The target was a HicA family toxin of a type II toxin-antitoxin system.

Target sequence: MKVREVIKLIEEDGWYLARTRGSHRQFKHPTKSGLVTIAGKPSDDASTWHLKQHNDASSTQGTQGRRRRRVMRYAIVIEKLESNYSAYVPDLPGCVATGATLEEMEQQIKEAIAFHWDGLREEGLPIPEPTTLCEYVETC

Starting nanobody sequence: QVQLVESGGALVQPGGSLRLSCAASGFTDSDRYMRWYRQAPGKEREWVAGMDSETGSTSYEDSVKGRFTISRDDARNTVYLQMNSLKPEDTAVYYCNVLSSDDYWGQGTQVTVSS

The two are predicted to dock like this:
Amino acid sequence: MKVREVIKLIEEDGWYLARTRGSHRQFKHPTKSGLVTIAGKPSDDASTWHLKQHNDASSTQGTQGRRRRRVMRYAIVIEKLESNYSAYVPDLPGCVATGATLEEMEQQIKEAIAFHWDGLREEGLPIPEPTTLCEYVETC
Amino acid sequence: QVQLVESGGALVQPGGSLRLSCAASGFTDSDRYMRWYRQAPGKEREWVAGMDSETGSTSYEDSVKGRFTISRDDARNTVYLQMNSLKPEDTAVYYCNVLSSDDYWGQGTQVTVSS
């Protein structure tokens, strides 16, 4: 699904653009908790996992995250798609980035996380703790 | 340099019509998502309508469906919002937004619907 199609879908669901920073966009919803942060070109492909997780998780913020002012490490999931890379952050629902190269995509998701954090702080929302670990497992 | 200039905002009576224009310049790509947003006094900014420049696909916020139509004139590089059956709750500053490699905003045009 293209980035612009993802944006169209969430706007149709009532999310509205609240803040921008370059190619990074941040959305709020009048009745749903949390933020959506989407970085990347409108024509880039974005992972459908983000859309499913967002729809399922947007109704409740049951986590009392500790406020931290130091550097935190969030796991990211990178998917190689047909024309670009897409990444999302399991512990920051609604934070997505794309990029034409792996290096660009990694920079984009890093900036998207920072922007998402800034938005959570500005809205007075709790910042989720990074609790997800990612591992590689060999198979036969 | 990218520039967006809105025009066409006015004072109209309920049930009236207006057409807003957004003249765009300085874009170098055709892969754009064009949108109208609005902000009423004391309210959050809200999305109104969008158009994908590649496919021509359009979408509308529920309260404006059937009353508002987004369109474009590629020769003039202009996006329009035709607003019919206007209601007092449509009173707002209307903003043009173009999503490309960056997001670009116009300065807004005031629409006031009152008797």

All structures and binding effects described here, however plausible, were computed rather than measured.

The first variant carried Asp102→Leu in the nanobody's CDR3, where the aspartate lay against Gly22 in a target loop. It ranked better and became the parent sequence. Leucine kept the glycine contact, while binder Asp31 gained contact with target Pro42, and binder Asp103 with target Leu17. Glycine offers no charge to pair with, so a nonpolar neighbor probably cost less to strip of water.

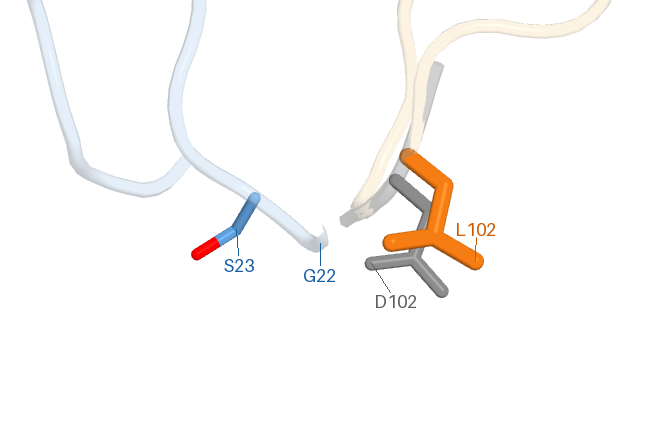
Asp102→Leu beside target Gly22 and Ser23, with the old side chain gray, the new one orange and target residues blue. Each close-up shows one of several predicted models, with close polar atoms joined by dashes; some don't hold up in repeat predictions, and the text doesn't count them.

Asp31→Ile/Ser59→Gln altered CDR1 and CDR2. Asp31 had formed a salt bridge with target Arg4, touched Pro42 and hydrogen-bonded to Ser43, while Ser59 rested against the target helix at Lys8 and Glu12. The predicted loss was large, and no reliable binding pose emerged. Isoleucine can supply neither the charge nor the side-chain hydrogen bonds of aspartate, although the glutamine may also have contributed.

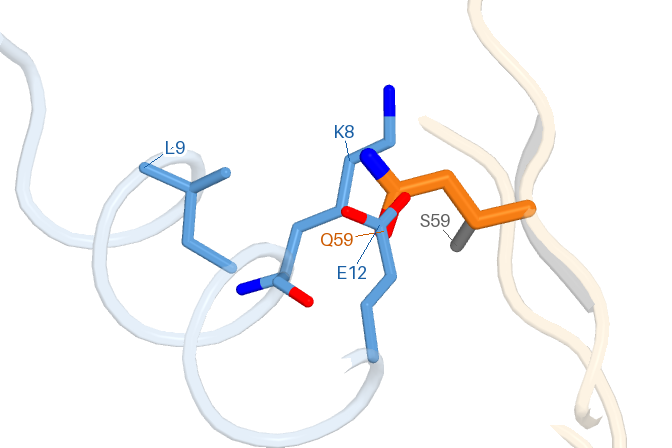
Ser59→Gln overlaid on the parent's pose, near target Lys8, Leu9 and Glu12.

In Arg35→His/Leu102→Pro, the CDR1 arginine that paired with target Glu11 was replaced along with the leucine beside target Gly22. The variant ranked far worse and could not be placed with confidence. Histidine, shorter and mostly neutral, probably could not sustain the salt bridge, and proline may have distorted CDR3.

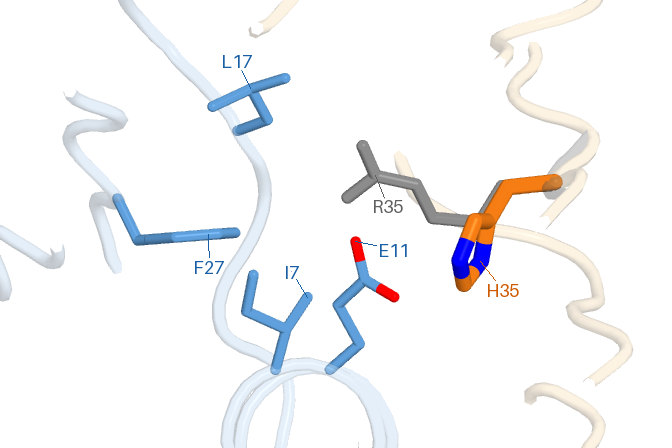
Arg35→His overlaid on the parent's pose, with target Ile7, Glu11, Leu17 and Phe27.

Asp103→Arg reversed the charge of a CDR3 residue that touched target Leu17 and Thr20 and formed a salt bridge with Arg25. The predicted effect was strongly negative. No dependable pose was found, most likely because an attraction to the target's arginine had become a repulsion.

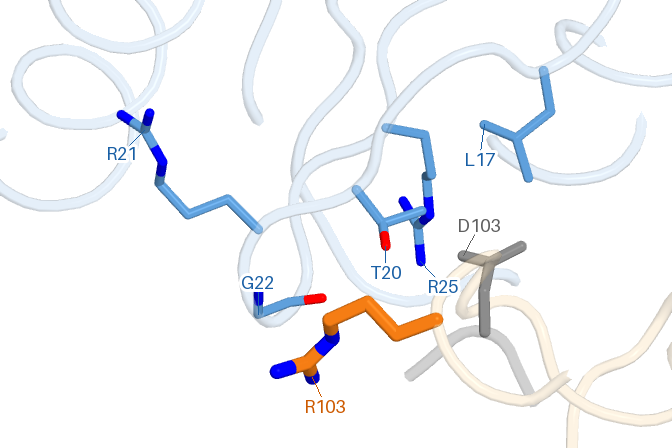
Asp103→Arg overlaid on the parent's pose, among target Leu17, Thr20, Arg21, Gly22 and Arg25.

Arg32→Leu/Asp103→Glu lengthened the same acid and replaced a CDR1 arginine that only grazed target Arg4. This variant was predicted to bind better and became the parent sequence. Glu103 retained the aspartate's contacts and also packed against target Arg25, whereas Leu32 made no lasting contact. Binder Glu44 gained a salt bridge to target Lys28 and binder Leu99 reached target Arg4, but Asp31 lost its contact with target Pro42 and its hydrogen bonds to Ser43. The benefit could have come from the longer acid, from removing a positive charge near Arg4, or from both.

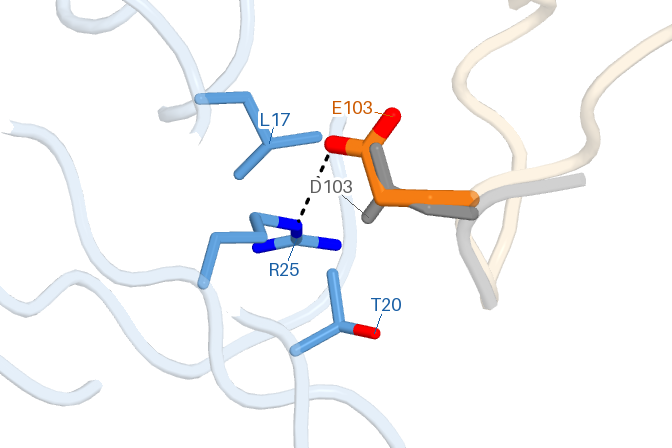
Asp103→Glu with target Leu17, Thr20 and Arg25.

Next came Tyr33→Leu/Ser101→Ile. The CDR1 tyrosine lay across target Ile7 and Lys8 and hydrogen-bonded to Glu11, while the CDR3 serine merely brushed target Ser23, Arg25 and Pro42. The pair was computed to be highly unfavorable, leaving the pose uncertain. Loss of the tyrosine's ring and hydroxyl was a plausible cause, though crowding by isoleucine could not be excluded.

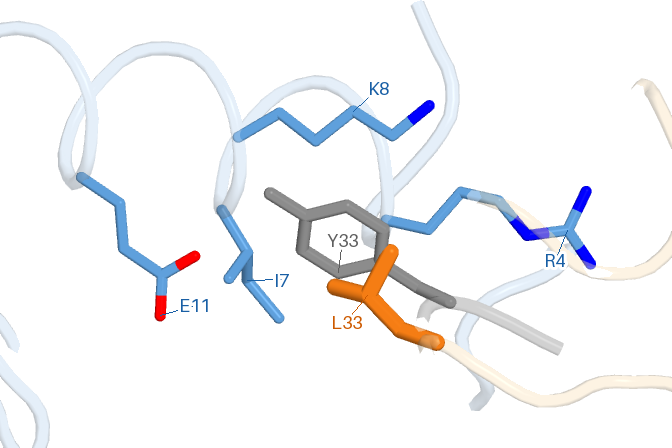
Tyr33→Leu with target Arg4, Ile7, Lys8 and Glu11.

Ser59→Lys/Leu102→Tyr enlarged two binder residues, one beside target Lys8 and Glu12 and the other beside Gly22. A large predicted loss followed, with no convincing complex. The new lysine may have been repelled by Lys8 despite the nearby glutamate, or tyrosine may have been too bulky for the target loop.

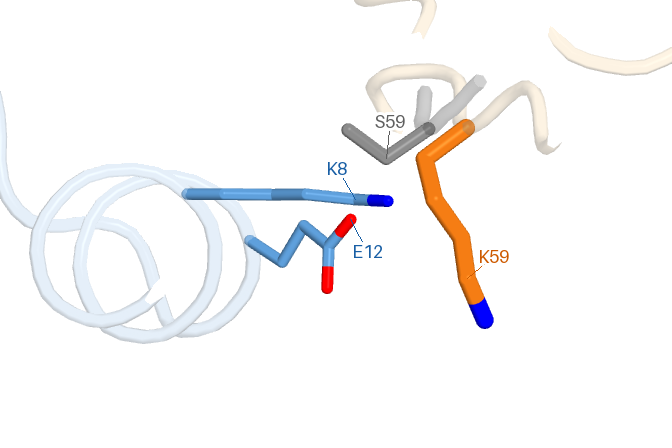
Ser59→Lys beside target Lys8 and Glu12.

Arg35→Asn/Asp52→Ser put neutral residues at two charged positions. Arg35 had paired with target Glu11, and Asp52 of CDR2 with target Arg4, although it also sat near the like charge of target Glu5. The variant was predicted to bind far worse, and its placement was unresolved. Any relief of repulsion was apparently outweighed by giving up the salt bridges.

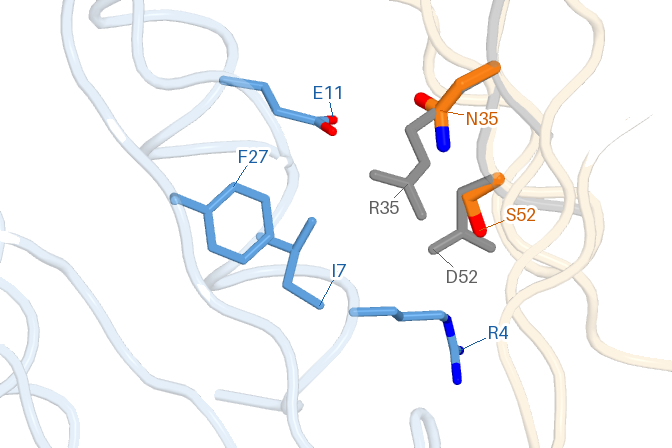
Arg35→Asn/Asp52→Ser overlaid on the parent's pose, with target Arg4, Ile7, Glu11 and Phe27.

Within CDR2, Asp52→Ser/Ser57→Arg changed that same partner of target Arg4 and a serine hydrogen-bonded to target Lys8. It ranked far worse and yielded no trustworthy pose. Removing an acid and adding a base probably made the loop a poor match for these positive residues on the target helix.

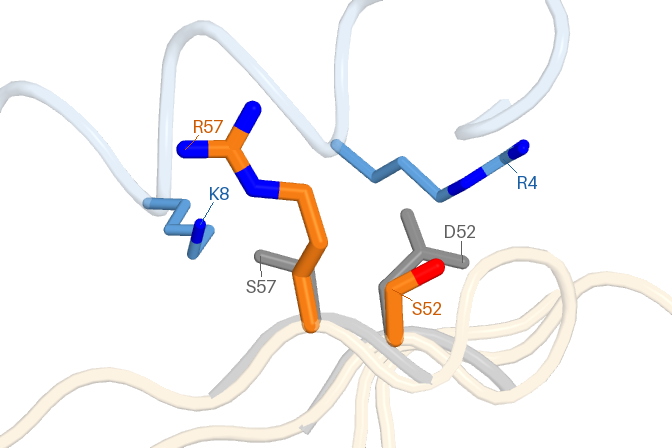
Asp52→Ser/Ser57→Arg overlaid on the parent's pose, near target Arg4 and Lys8.

The single substitution Arg35→Glu placed an acid where the binder had formed a salt bridge with target Glu11. It was computed to be strongly unfavorable. Although no firm pose was available to show it, two facing carboxylates would be expected to repel. Every replacement tried here had lacked arginine's full positive charge, and this one showed that changing the position alone sufficed for a large predicted loss.

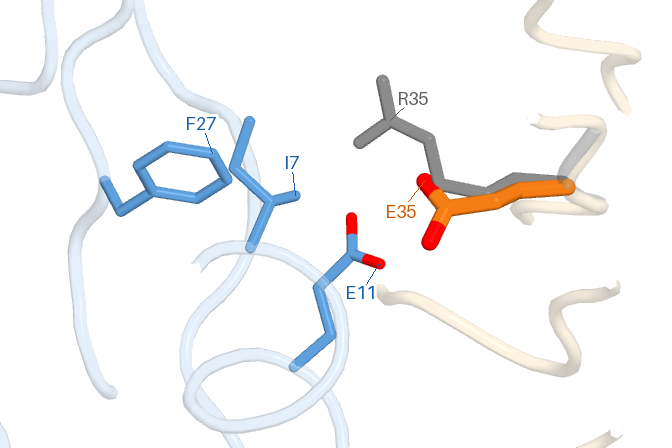
Arg35→Glu overlaid on the parent's pose, with target Ile7, Glu11 and Phe27.

Asp29→Ser/Leu99→Met involved a CDR1 aspartate with no persistent target contact and a CDR3 leucine that touched target Arg4 and Pro42. The predicted effect was positive, and both substitutions entered the parent sequence. Met99 kept the leucine's contacts and added target Ile7 and Arg25, while binder Asp31 recovered its contact with target Pro42 and its hydrogen bonds to Ser43. The longer, flexible methionine plausibly filled this space better. Ser29 stayed off the interface, but an indirect effect on CDR1 remained possible.

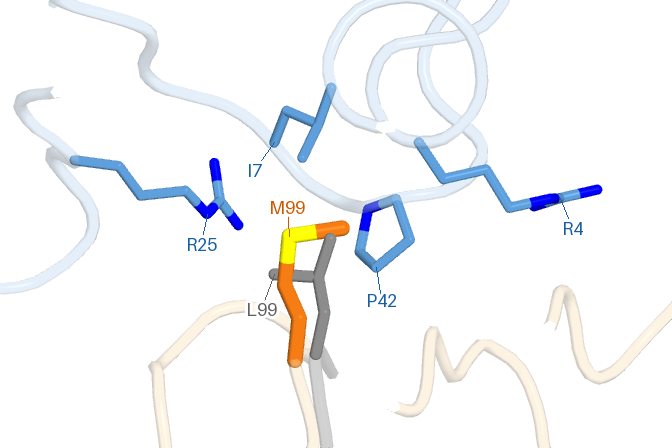
Leu99→Met among target Arg4, Ile7, Arg25 and Pro42.

Tyr33→His/Asp52→Arg replaced the tyrosine that now contacted target Arg4, Ile7, Lys8 and Glu11, together with an acid paired with Arg4. The predicted loss was large, and new contacts could not be assigned. An arginine facing Arg4 was probably repulsive, and the smaller histidine may have fallen short of Glu11.

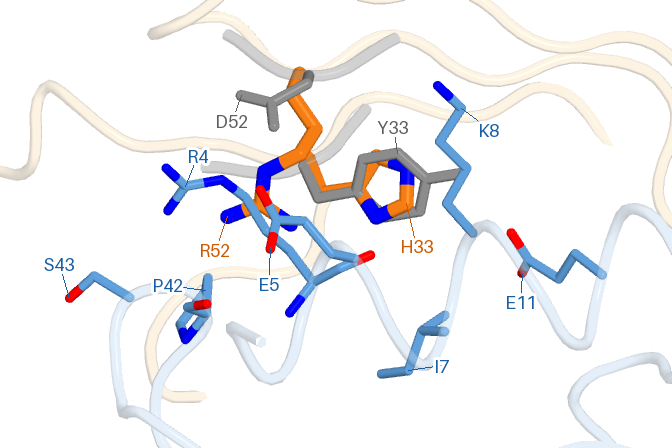
Tyr33→His/Asp52→Arg overlaid on the parent's pose, with target Arg4, Glu5, Ile7, Lys8, Glu11, Pro42 and Ser43.

Thr58→Gln changed a CDR2 residue in only glancing contact with target Lys8. The ranking was essentially unchanged, and the parent sequence was retained. Glutamine made the same marginal contact, suggesting that this side chain contributed little to recognition.

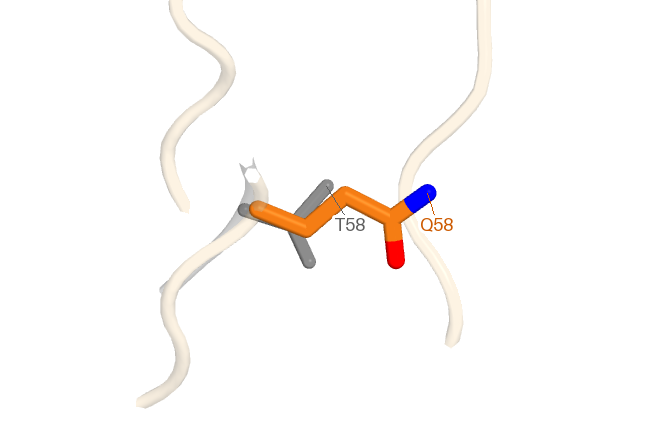
Thr58→Gln, with no target residue close enough to be drawn.

Ser59→Gln was then tried alone, at the position adjoining target Lys8 and Glu12. It ranked worse. Glutamine touched the same residues, so the contacts did not explain the result, though a preference for a small side chain would also fit the lysine variant. The predicted loss was milder than for Asp31→Ile/Ser59→Gln, hinting that isoleucine had added to that penalty, albeit in a different parent sequence.

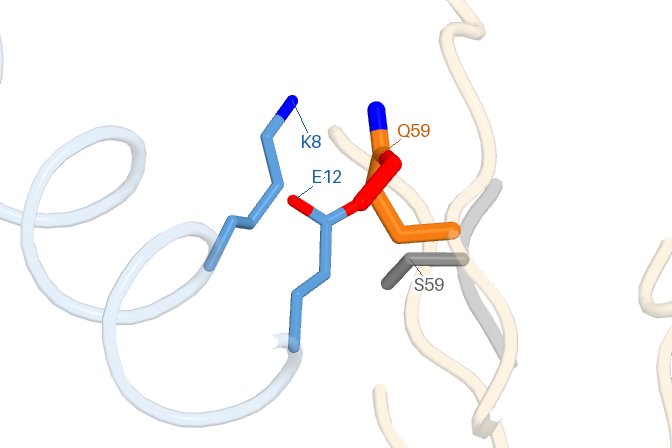
Ser59→Gln beside target Lys8 and Glu12.

Asp31→Trp/Ser57→Glu exchanged the acid that engaged target Arg4, Pro42 and Ser43, and the serine bonded to target Lys8. The variant was predicted to bind much worse and had no well-defined pose. Glutamate might in principle have paired with Lys8, but a bulky, uncharged tryptophan probably could not reproduce the aspartate's polar network. The two effects were not separated.

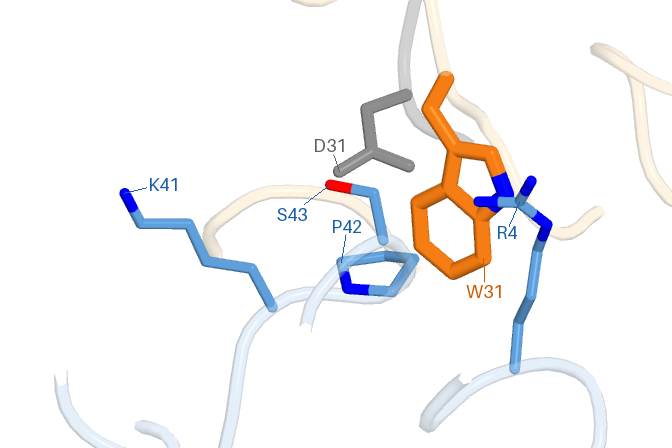
Asp31→Trp overlaid on the parent's pose, with target Arg4, Lys41, Pro42 and Ser43.

In Tyr33→Arg/Ser100→Ile, the tyrosine on the target helix was replaced along with a CDR3 serine whose backbone hydrogen-bonded to target Arg25. The predicted effect was sharply negative, and the binding geometry was uncertain. Arginine would have brought positive charge near target Arg4 and Lys8, while the branched isoleucine may have shifted the CDR3 backbone.

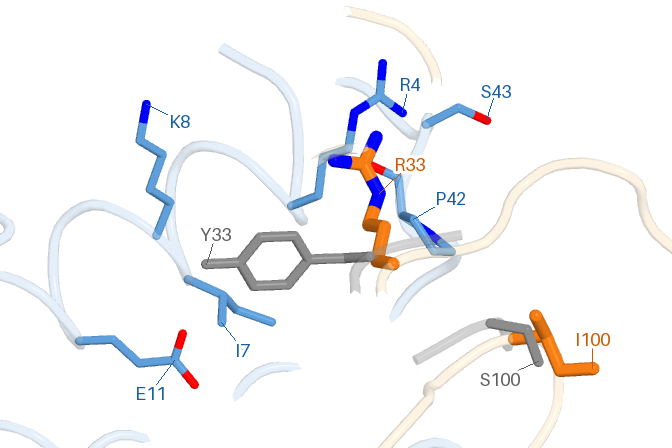
Tyr33→Arg/Ser100→Ile overlaid on the parent's pose, with target Arg4, Ile7, Lys8, Glu11, Pro42 and Ser43.

Asp31→Asn/Arg35→Met swapped the binder's partners for target Arg4 and Glu11, respectively, for neutral residues of broadly similar shape. It ranked far worse, without a credible pose. Shape alone therefore seemed insufficient at one or both positions.

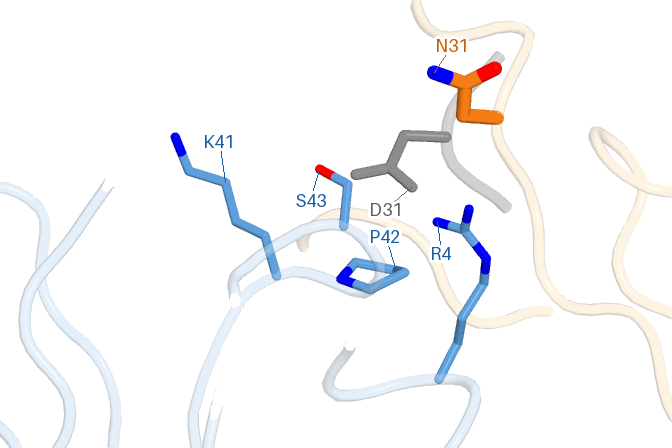
Asp31→Asn overlaid on the parent's pose, with target Arg4, Lys41, Pro42 and Ser43.

Glu54→Tyr/Thr58→Asn altered a CDR2 glutamate salt-bridged to target Arg4 and the threonine that skimmed target Lys8. Neither a gain nor a loss was predicted, and the parent sequence stood. Tyr54 packed against Arg4, Asn58 had no stable contact, and binder Arg45 gained a hydrogen bond to the backbone of target Leu17. These new interactions may have offset the missing salt bridge.

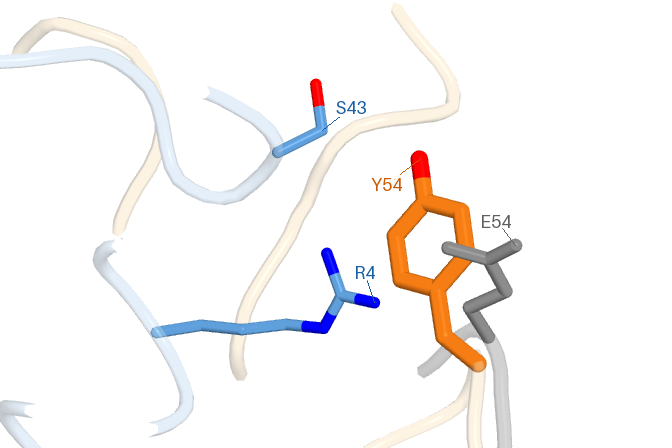
Glu54→Tyr near target Arg4 and Ser43.

The best design overall carried Asp29→Ser/Arg32→Leu/Leu99→Met/Asp102→Leu/Asp103→Glu. It ranked far better than the starting nanobody, and its interface was predicted with moderate confidence.

Final sequence: QVQLVESGGALVQPGGSLRLSCAASGFTSSDLYMRWYRQAPGKEREWVAGMDSETGSTSYEDSVKGRFTISRDDARNTVYLQMNSLKPEDTAVYYCNVMSSLEYWGQGTQVTVSS

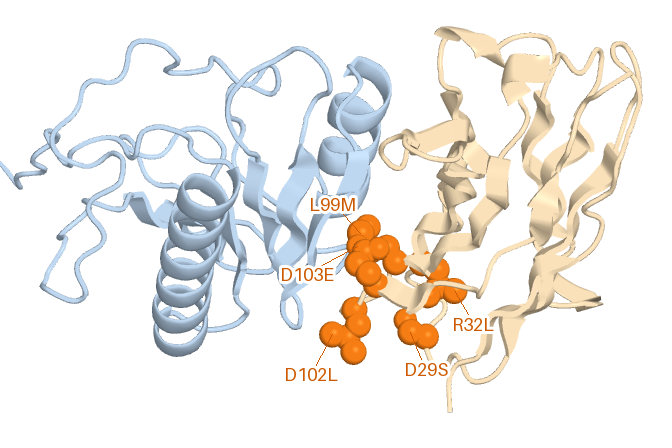
The whole final complex, with the target pale blue, the binder pale orange and side chains that differ from the start as orange spheres.

The predictions favored a binder that matched this target's charges locally: arginine at 35 for target Glu11, aspartates at 31 and 52 for target Arg4, and an acid at 103 for target Arg25. Single substitutions supported this at 35 and 103, whereas the evidence at 31 and 52 came from pairs. Along the target helix, tyrosine at 33 and small serines at 57 and 59 were preferred, with only 59 tested alone. The binder's framework residues Tyr37, Glu44, Trp47 and Trp105 together covered target Glu11, Glu12, Tyr16 and Leu17, but were never varied.

Every predicted gain included a CDR3 substitution that preserved existing contacts: nonpolar leucine at 102, the longer acid at 103 or flexible methionine at 99, the latter two each accompanied by a CDR1 change. Positions 54 and 58 appeared tolerant. The predictions argued against reversing or neutralizing the main salt bridges, adding positive charge near target Arg4 and Lys8, and enlarging residue 59. Less certainly, they also disfavored replacing Tyr33 or putting proline or tyrosine at 102.